# Fitting a nanobody to acidic and hydrophobic neighbors

The site on this DUF2442 domain-containing protein from Bacteroidota mixes carboxylates with hydrophobic side chains across short strands and loops. Burying a carboxylate costs it its water, so a binder must cover the greasy groups while giving the acids either polar partners or room to stay solvated.

The target sequence is: MNTLERTLSIINVSFKDNSTMILDLSNKRSVYIPLNEFPVIAALTSEERGDFEIIDDEYLSFLEIDEIYSLKELIG

The starting nanobody is: QVQLQESGGGLVQPGGSLRLSCAASGFTSSIRYERWYRQAPGEEREFVAFIFASGGGTNYADSVKGRFTISRDNGKNTLYLQMNSLKPEDTAVYFCVATTRSRVESWGQGTQVTVSS

Predicted structure:
Amino acid sequence: MNTLERTLSIINVSFKDNSTMILDLSNKRSVYIPLNEFPVIAALTSEERGDFEIIDDEYLSFLEIDEIYSLKELIG
Amino acid sequence: QVQLQESGGGLVQPGGSLRLSCAASGFTSSIRYERWYRQAPGEEREFVAFIFASGGGTNYADSVKGRFTISRDNGKNTLYLQMNSLKPEDTAVYFCVATTRSRVESWGQGTQVTVSS
Repeated sequence: MNTLERTLSIINVSFKDNSTMILDLSNKRSVYIPLNEFPVIAALTSEERGDFEIIDDEYLSFLEIDEIYSLKELIG
Repeated sequence: QVQLQESGGGLVQPGGSLRLSCAASGFTSSIRYERWYRQAPGEEREFVAFIFASGGGTNYADSVKGRFTISRDNGKNTLYLQMNSLKPEDTAVYFCVATTRSRVESWGQGTQVTVSS
């Protein structure tokens, strides 16, 4: 496994206009993801989406739902 | 507070199987999710597997996908890791970790798994 591929981490998650999820990454880039690609996340209210946890720098979970998303899954 | 105790480690030949257990006690209803980690000597701890306490989603490190299965017995408050097709690279101390809905982590003391001929 290439160590450079393993260094990419989720630094922060934010949302725009209830339509876009923004991932800030450890390489100082941000990825903009349409929420309609993740219907369970899209169904959350703005308050619920703000209550998230980044696990092991690589996984995203929201306290309102029992789902976990890997960075690889999110950026596809 | 949640207390965790791992068991089931041991010596096994390559290609063999082991099942690890992690018994939880205390305020176990507060647990949101559980994980297995492993650590080989001189290395950092490595994520192995994840499960929600509700029985929802799971996730695995790429290095163990298809070989390891995480599960829970809700009636016993016990987390399991079924390890099949074991390789020497799987040799490590395995830790269970529980995280509550208030983001409090509790760690077990670990159980040694050694894969060697």

The structures here are computed, and every effect on binding is a prediction drawn from them, with nothing measured. Residues are numbered sequentially along each chain, without an antibody scheme. Each round makes one or more swaps in the nanobody and is compared with the parent sequence, the best design up to that point.

## The strands and the acids beside them

Round 1 combines Thr58→Ile in CDR2 with Thr99→Ser and Arg103→Lys in CDR3. The threonines only graze target Ile68 and Glu53, respectively. Arg103 forms a salt bridge with target Asp51, hydrogen-bonds to the backbone of target Phe52 and rests against Glu53.

Predicted affinity rises, and all three swaps are kept. Lys103 preserves the arginine's interactions and also meets target Leu63, while Ile58 and Ser99 make no lasting contact. Binder Arg32 loses a hydrogen bond to the backbone of target Phe62. The slimmer lysine may fit better, but its contribution is not isolated.

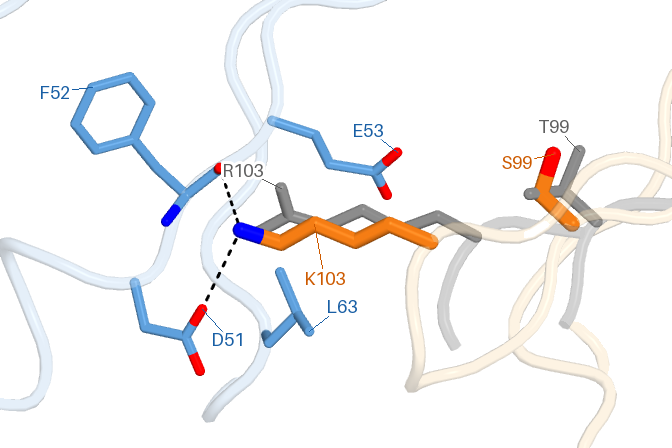
Arg103→Lys and Thr99→Ser near target Asp51, Phe52, Glu53 and Leu63, with old side chains gray, new ones orange and target residues blue. Here and below, any dashes link polar atoms that lie close in one sampled model; the text goes by what most predictions agree on, which may be fewer bonds.

Round 2 makes Arg35→Ile in CDR1 and Arg101→Tyr in CDR3. Arg35 lies against target Ile55 and pairs with Asp56, while Arg101 just brushes Leu63.

The pair is predicted to boost binding and joins the parent sequence. Ile35 only skims Ile55, and Tyr101 skims Leu63 and Asp66. Target Asp56 loses both its salt bridge and a hydrogen bond from binder Tyr37, but framework Phe47 settles against it and target Tyr59. That repacking may outweigh a salt bridge that was costly to desolvate.

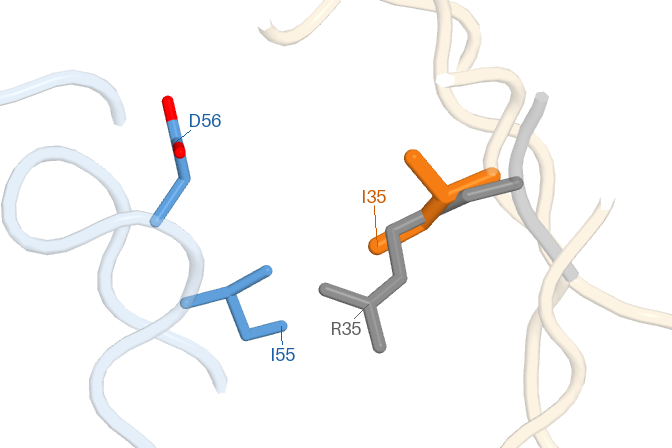
Arg35→Ile beside target Ile55 and Asp56.

## Ile68 and the Glu53 region

Round 3 tests Gly57→Tyr alone, at a CDR2 position in faint contact with target Ile68.

Predicted affinity falls sharply, and the swap is dropped. Tyr57 lies against target Glu67 and Ile68, so the added contacts do not explain the loss. The loop may need a backbone shape that glycine adopts easily, or lack room for a large side chain.

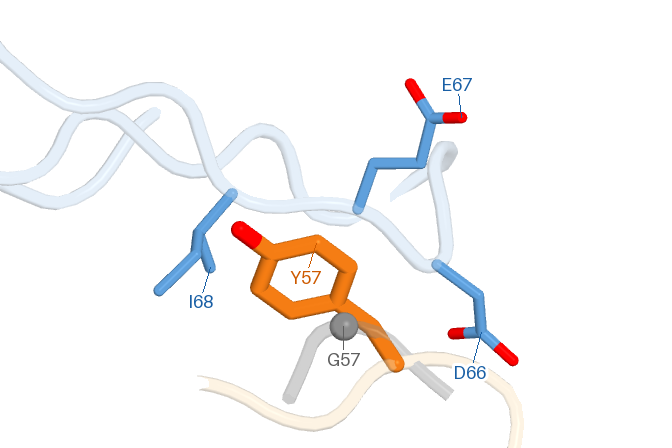
Gly57→Tyr beside target Asp66, Glu67 and Ile68.

Round 4 brings together Arg32→Met, Tyr33→Asn and Gly57→Phe. In CDR1, Arg32 forms a salt bridge with target Glu53, hydrogen-bonds to Ser61 and leans on Leu63. Tyr33 hydrogen-bonds to Glu53 and covers both it and Ile55, while Gly57 grazes Ile68.

The set is predicted to be very harmful and is discarded. No reliable binding arrangement emerges, so new contacts cannot be read. Changing both CDR1 partners of Glu53 is a plausible cause, though position 57 may contribute.

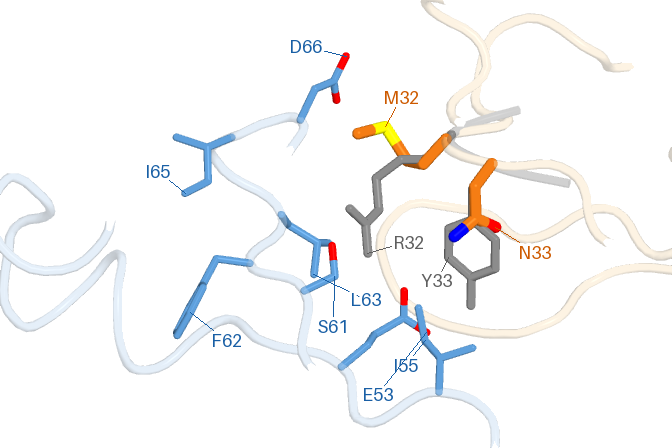
Arg32→Met and Tyr33→Asn overlaid on the earlier pose, near target Glu53, Ile55, Ser61 and Leu63.

Round 5 changes only Arg32→Gln, replacing the partner of target Glu53, Ser61 and Leu63.

This is predicted to diminish binding greatly, and the arginine stays. The variant's placement is uncertain. Glutamine can donate hydrogen bonds but is shorter and neutral, which suggests that the site needs charge, reach or both.

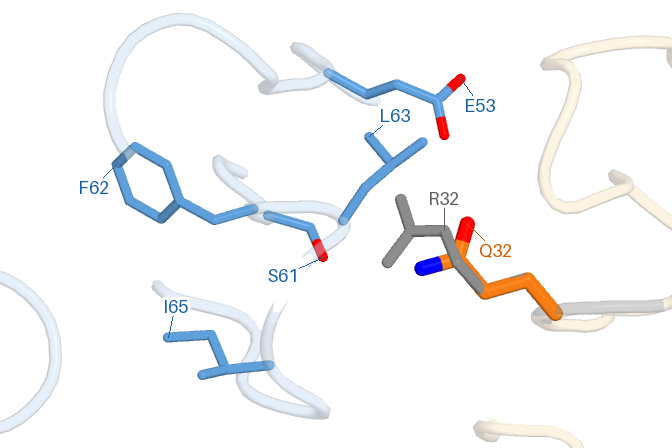
Arg32→Gln overlaid on the earlier pose, near target Glu53, Ser61 and Leu63.

Round 6 alters CDR2 with Phe52→Arg, Gly57→Phe and Asn59→Val. Binder Phe52 lies across target Asp66, Glu67 and Ile68, Gly57 brushes Ile68, and Asn59 rests on target Tyr59.

Predicted affinity falls steeply, leaving the parent sequence unchanged. There is no dependable model of the complex. Arginine might seem suited to an acidic loop, but it gives up the phenyl ring's nonpolar face; with the glycine also replaced, the cause stays open.

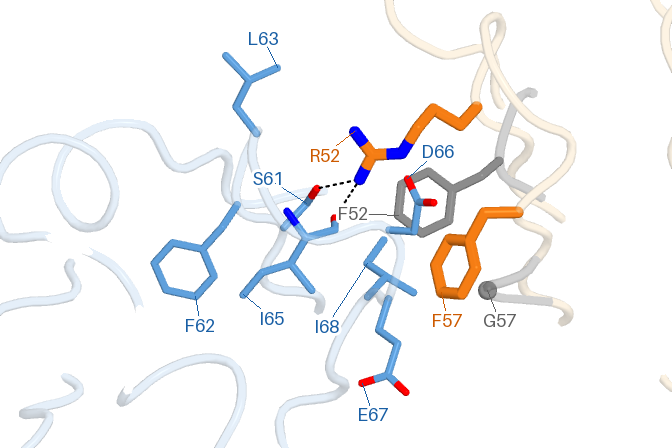
Phe52→Arg and Gly57→Phe near target Asp66, Glu67 and Ile68.

Round 7 tries Arg32→His, again at the residue linking target Glu53, Ser61 and Leu63.

The swap is predicted to be severely harmful and is rejected. The nanobody finds no well-defined position. Histidine is short and mostly uncharged at neutral pH, so it probably shares glutamine's shortcomings.

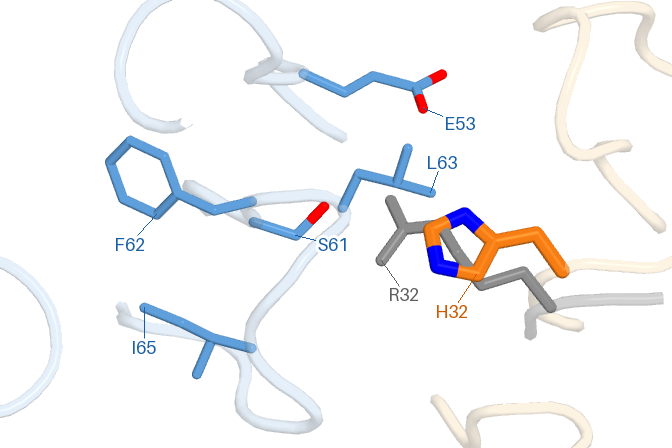
Arg32→His near target Glu53, Ser61 and Leu63.

## The loop from Leu63 to Ile68

Round 8 makes Ser54→Thr, Ser99→Leu and Tyr101→Phe. Ser54 in CDR2 hydrogen-bonds to target Asp66. Ser99 lies at the fringe of Glu53, and Tyr101 at the fringe of Leu63 and Asp66.

Predicted affinity falls a long way, and none is retained. The binding geometry is unresolved. Added bulk at 54 or 99 could crowd the acids, or the tyrosine hydroxyl may matter more than its light contacts imply.

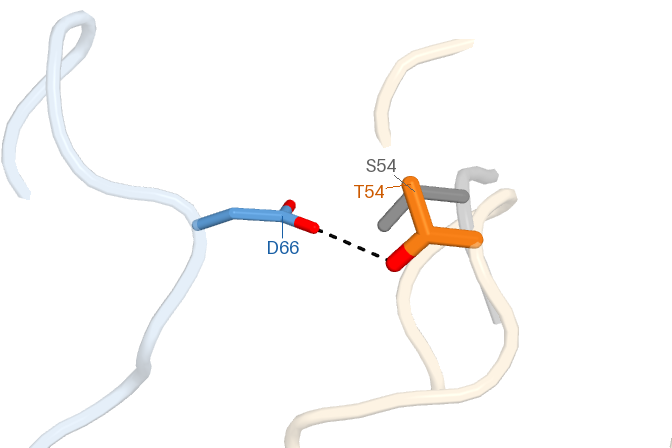
Ser54→Thr beside target Asp66.

Round 9 pairs Phe52→Met with Tyr101→Phe. The old phenylalanine covers target Asp66, Glu67 and Ile68, and the tyrosine grazes Leu63 and Asp66.

Together they are predicted to diminish binding markedly and are set aside. No trustworthy complex results. Flexible methionine may be a poor substitute for a flat ring, although Phe101, shared with round 8, is also suspect.

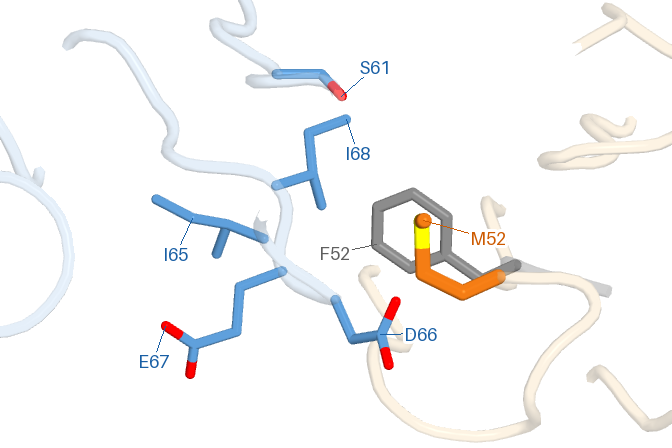
Phe52→Met near target Asp66, Glu67 and Ile68.

Round 10 combines Ile35→Met, Gly57→Leu and Lys103→Arg. Ile35 and Gly57 lightly touch target Ile55 and Ile68, respectively, while Lys103 engages Asp51, the Phe52 backbone, Glu53 and Leu63.

The combination is predicted to be strongly harmful and is not adopted. Met35 and Leu57 press more closely on their isoleucines, and binder Arg32 and Tyr37 gain hydrogen bonds. However, Arg103 keeps only its polar interactions, Arg32 leaves Leu63, and binder Phe50 leaves Ile55. The new contacts may come at the expense of better packing elsewhere.

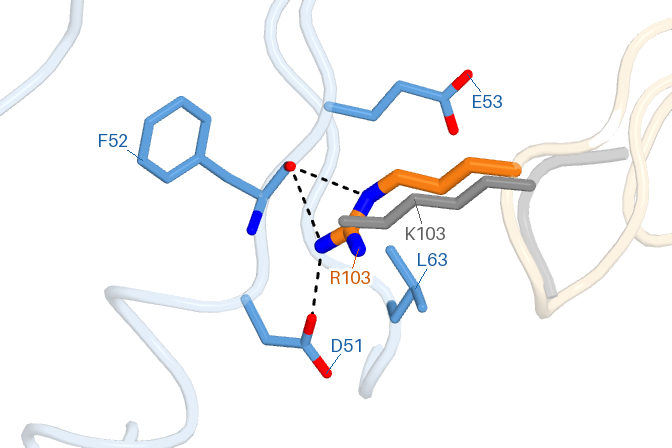
Lys103→Arg near target Asp51, Phe52, Glu53 and Leu63.

Round 11 introduces Arg32→Val, Phe50→Asn and Phe52→Tyr. Arg32 holds target Glu53, Ser61 and Leu63. In CDR2, Phe50 spans target Ile55 and Ile68, and Phe52 covers Asp66 through Ile68.

A large fall in predicted affinity rules out the set, and the docking is too uncertain to interpret. Losing the arginine could suffice, and polar asparagine is an unlikely match for two isoleucines.

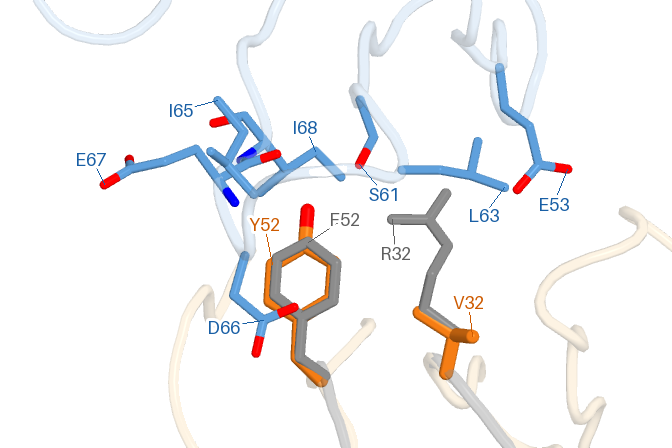
Arg32→Val and Phe52→Tyr overlaid on the earlier pose, near target Glu53, Ser61 and Asp66 through Ile68.

## Tyr59, the isoleucines and their neighbors

Round 12 tests Asn59→Val alone, where the binder's amide rests on target Tyr59.

The swap is predicted to be helpful and enters the parent sequence. Val59 keeps the tyrosine contact and also reaches target Ile68. A small branched hydrocarbon likely suits this patch better than an amide does. Its presence in round 6 shows how companion swaps can mask a useful one.

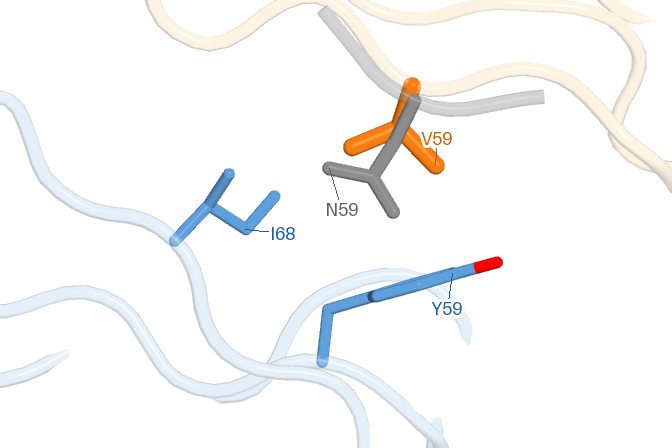
Asn59→Val beside target Tyr59 and Ile68.

Round 13 makes Arg32→Asn and Gly57→Leu. The arginine contacts target Glu53, Ser61 and Leu63, and the glycine skims Ile68.

Predicted affinity falls drastically, so both are dropped. The model gives no settled orientation. Either swap could be responsible, since earlier single changes at both positions are predicted to be costly.

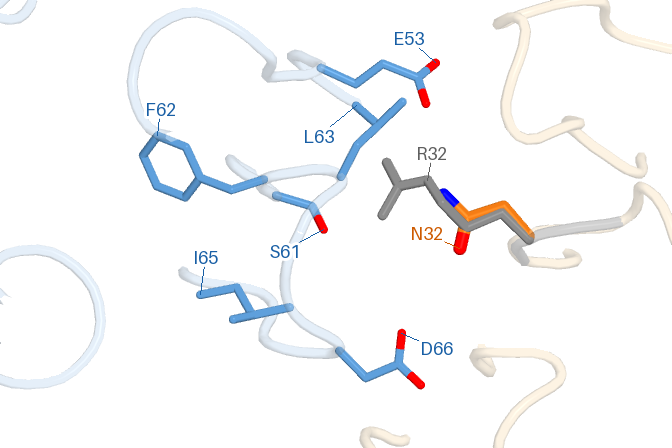
Arg32→Asn overlaid on the earlier pose, near target Glu53, Ser61 and Leu63.

Round 14 applies Ile35→Leu, Phe52→Leu and Lys103→Leu. Ile35 grazes target Ile55, Phe52 covers Asp66 through Ile68, and Lys103 pairs with Asp51 while touching the target's Phe52 backbone, Glu53 and Leu63.

The leucines are predicted to diminish binding heavily and are not kept. Their contacts cannot be assigned reliably. Leucine can supply neither the charge at 103 nor the aromatic face at 52, and both losses may matter.

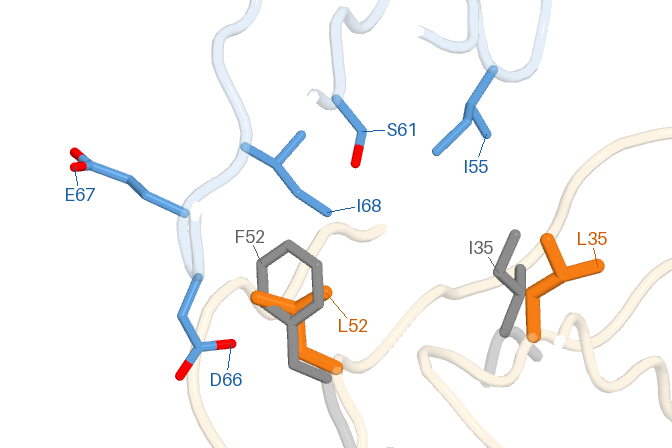
Phe52→Leu and Ile35→Leu near target Ile55, Asp66, Glu67 and Ile68.

Round 15 couples Tyr33→Trp with Phe52→Leu. Tyr33 hydrogen-bonds to target Glu53 and lies over it and Ile55, while Phe52 spans Asp66 through Ile68.

This pair is predicted to be highly harmful, and the parent sequence stands. Trp33 retains the hydrogen bond and the Ile55 contact but stops covering Glu53, and Leu52 reaches only Asp66. Despite a few gains nearby, binder Phe47, Val59 and Lys103 lose hold of target Tyr59, Ile68 and Leu63, respectively. The altered shapes seem to loosen packing across the site.

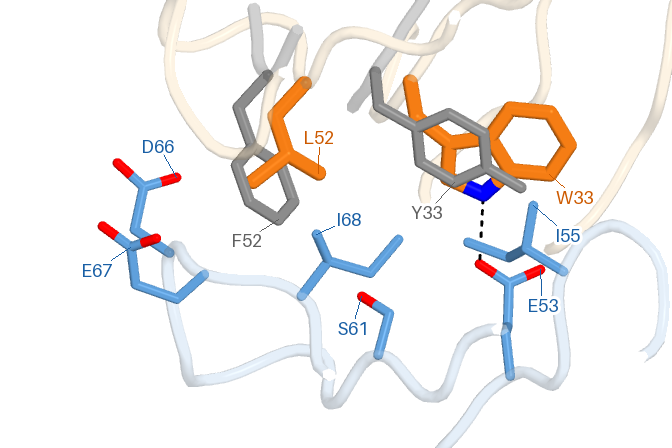
Tyr33→Trp and Phe52→Leu near target Glu53, Ile55 and Asp66 through Ile68.

Round 16 combines Phe52→Tyr, Val59→Asn and Tyr101→Thr. Phe52 covers target Asp66 through Ile68, Val59 meets Tyr59 and Ile68, and Tyr101 brushes Leu63.

Predicted affinity falls substantially, and the swaps are discarded. Tyr52 gains hydrogen bonds to target Ser61 and the Glu67 backbone but comes off Ile68. Asn59 only skims its neighbors, Thr101 has no persistent contact, and Lys103 leaves Leu63. The new polar bonds apparently cannot repay the lost hydrophobic contact, some of which reflects undoing round 12.

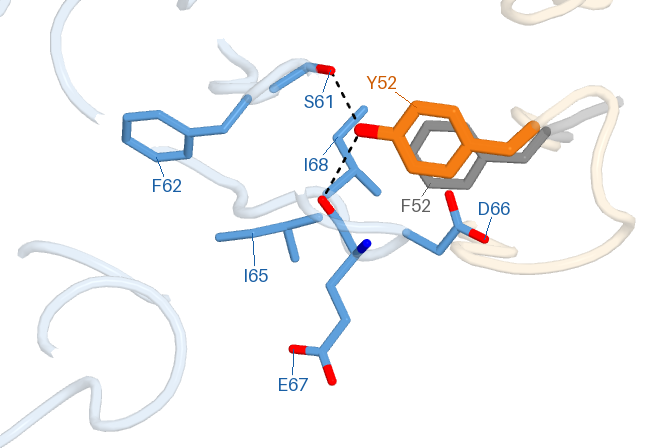
Phe52→Tyr near target Ser61, Asp66, Glu67 and Ile68.

Round 17 makes Arg32→Asn and Phe50→Trp. Arg32 links target Glu53, Ser61 and Leu63, and Phe50 lies against Ile55 and Ile68.

The variant is predicted to diminish binding severely and is rejected. It lacks a credible docked structure. The missing arginine is a sufficient likely explanation, so little can be inferred about tryptophan at 50.

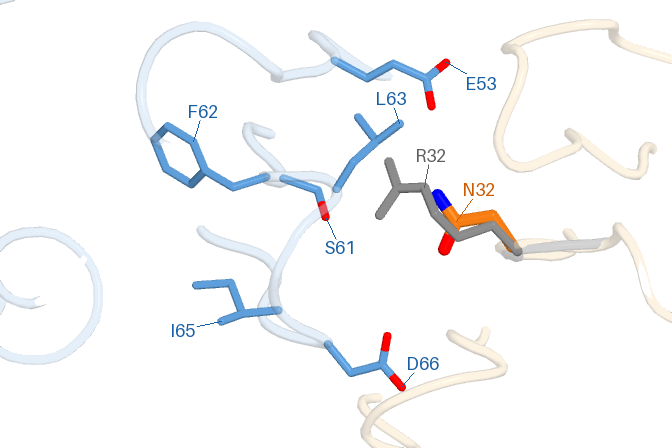
Arg32→Asn overlaid on the earlier pose, near target Glu53, Ser61 and Leu63.

Round 18 pairs Tyr33→Asn with Val59→Ser. Tyr33 engages target Glu53 and Ile55, and Val59 touches Tyr59 and Ile68.

Predicted affinity falls far below that of the parent sequence, and neither swap is kept. The bound arrangement is indeterminate. Both put smaller polar groups against hydrophobic surfaces, probably leaving those surfaces poorly covered.

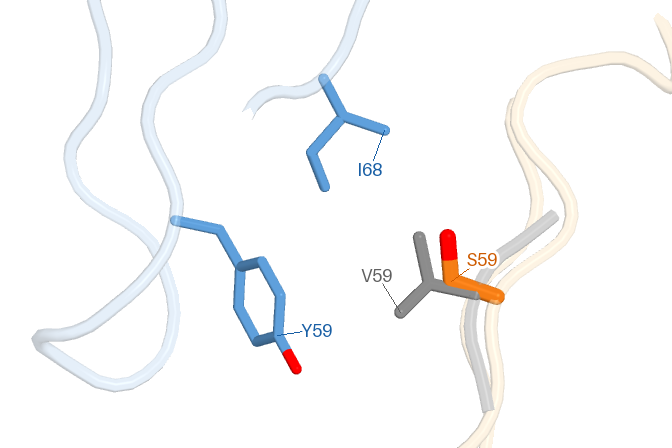
Val59→Ser overlaid on the earlier pose, beside target Tyr59 and Ile68.

## The whole interface

The best design is the one from round 12, carrying Arg35→Ile, Thr58→Ile, Asn59→Val, Thr99→Ser, Arg101→Tyr and Arg103→Lys. Its interface is modeled with confidence, and its predicted binding is far better than that of the starting nanobody.

Its sequence is: QVQLQESGGGLVQPGGSLRLSCAASGFTSSIRYEIWYRQAPGEEREFVAFIFASGGGIVYADSVKGRFTISRDNGKNTLYLQMNSLKPEDTAVYFCVASTYSKVESWGQGTQVTVSS

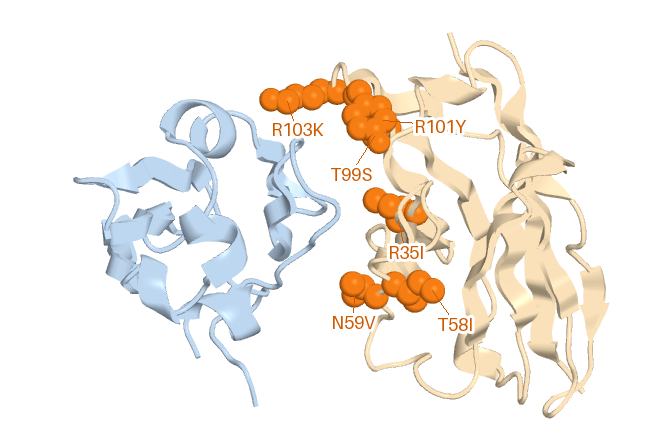
The final complex, with the target pale blue, the binder pale orange and side chains that differ from the start as orange spheres.

The predictions favor long, positive side chains at two binder positions: Arg32 facing target Glu53 and Ser61, and Lys103 facing Asp51 and the Phe52 backbone, with both lying against Leu63. Binder Tyr33 offers Glu53 a hydrogen bond and Ile55 a ring, and Ser54 gives Asp66 a small hydroxyl partner. Target Asp56 appears not to need a salt bridge.

Over target Ile55, Tyr59 and Ile68, the predictions favor nonpolar cover from binder Phe47, Phe50, Phe52 and Val59. Evidence from single swaps supports Arg32, Gly57 and Val59; the other preferences rest on modeled contacts and combined changes. The predictions argue against shorter or neutral residues at 32, bulk at 57, and trading the packing at 52 and 59 for extra hydrogen bonds.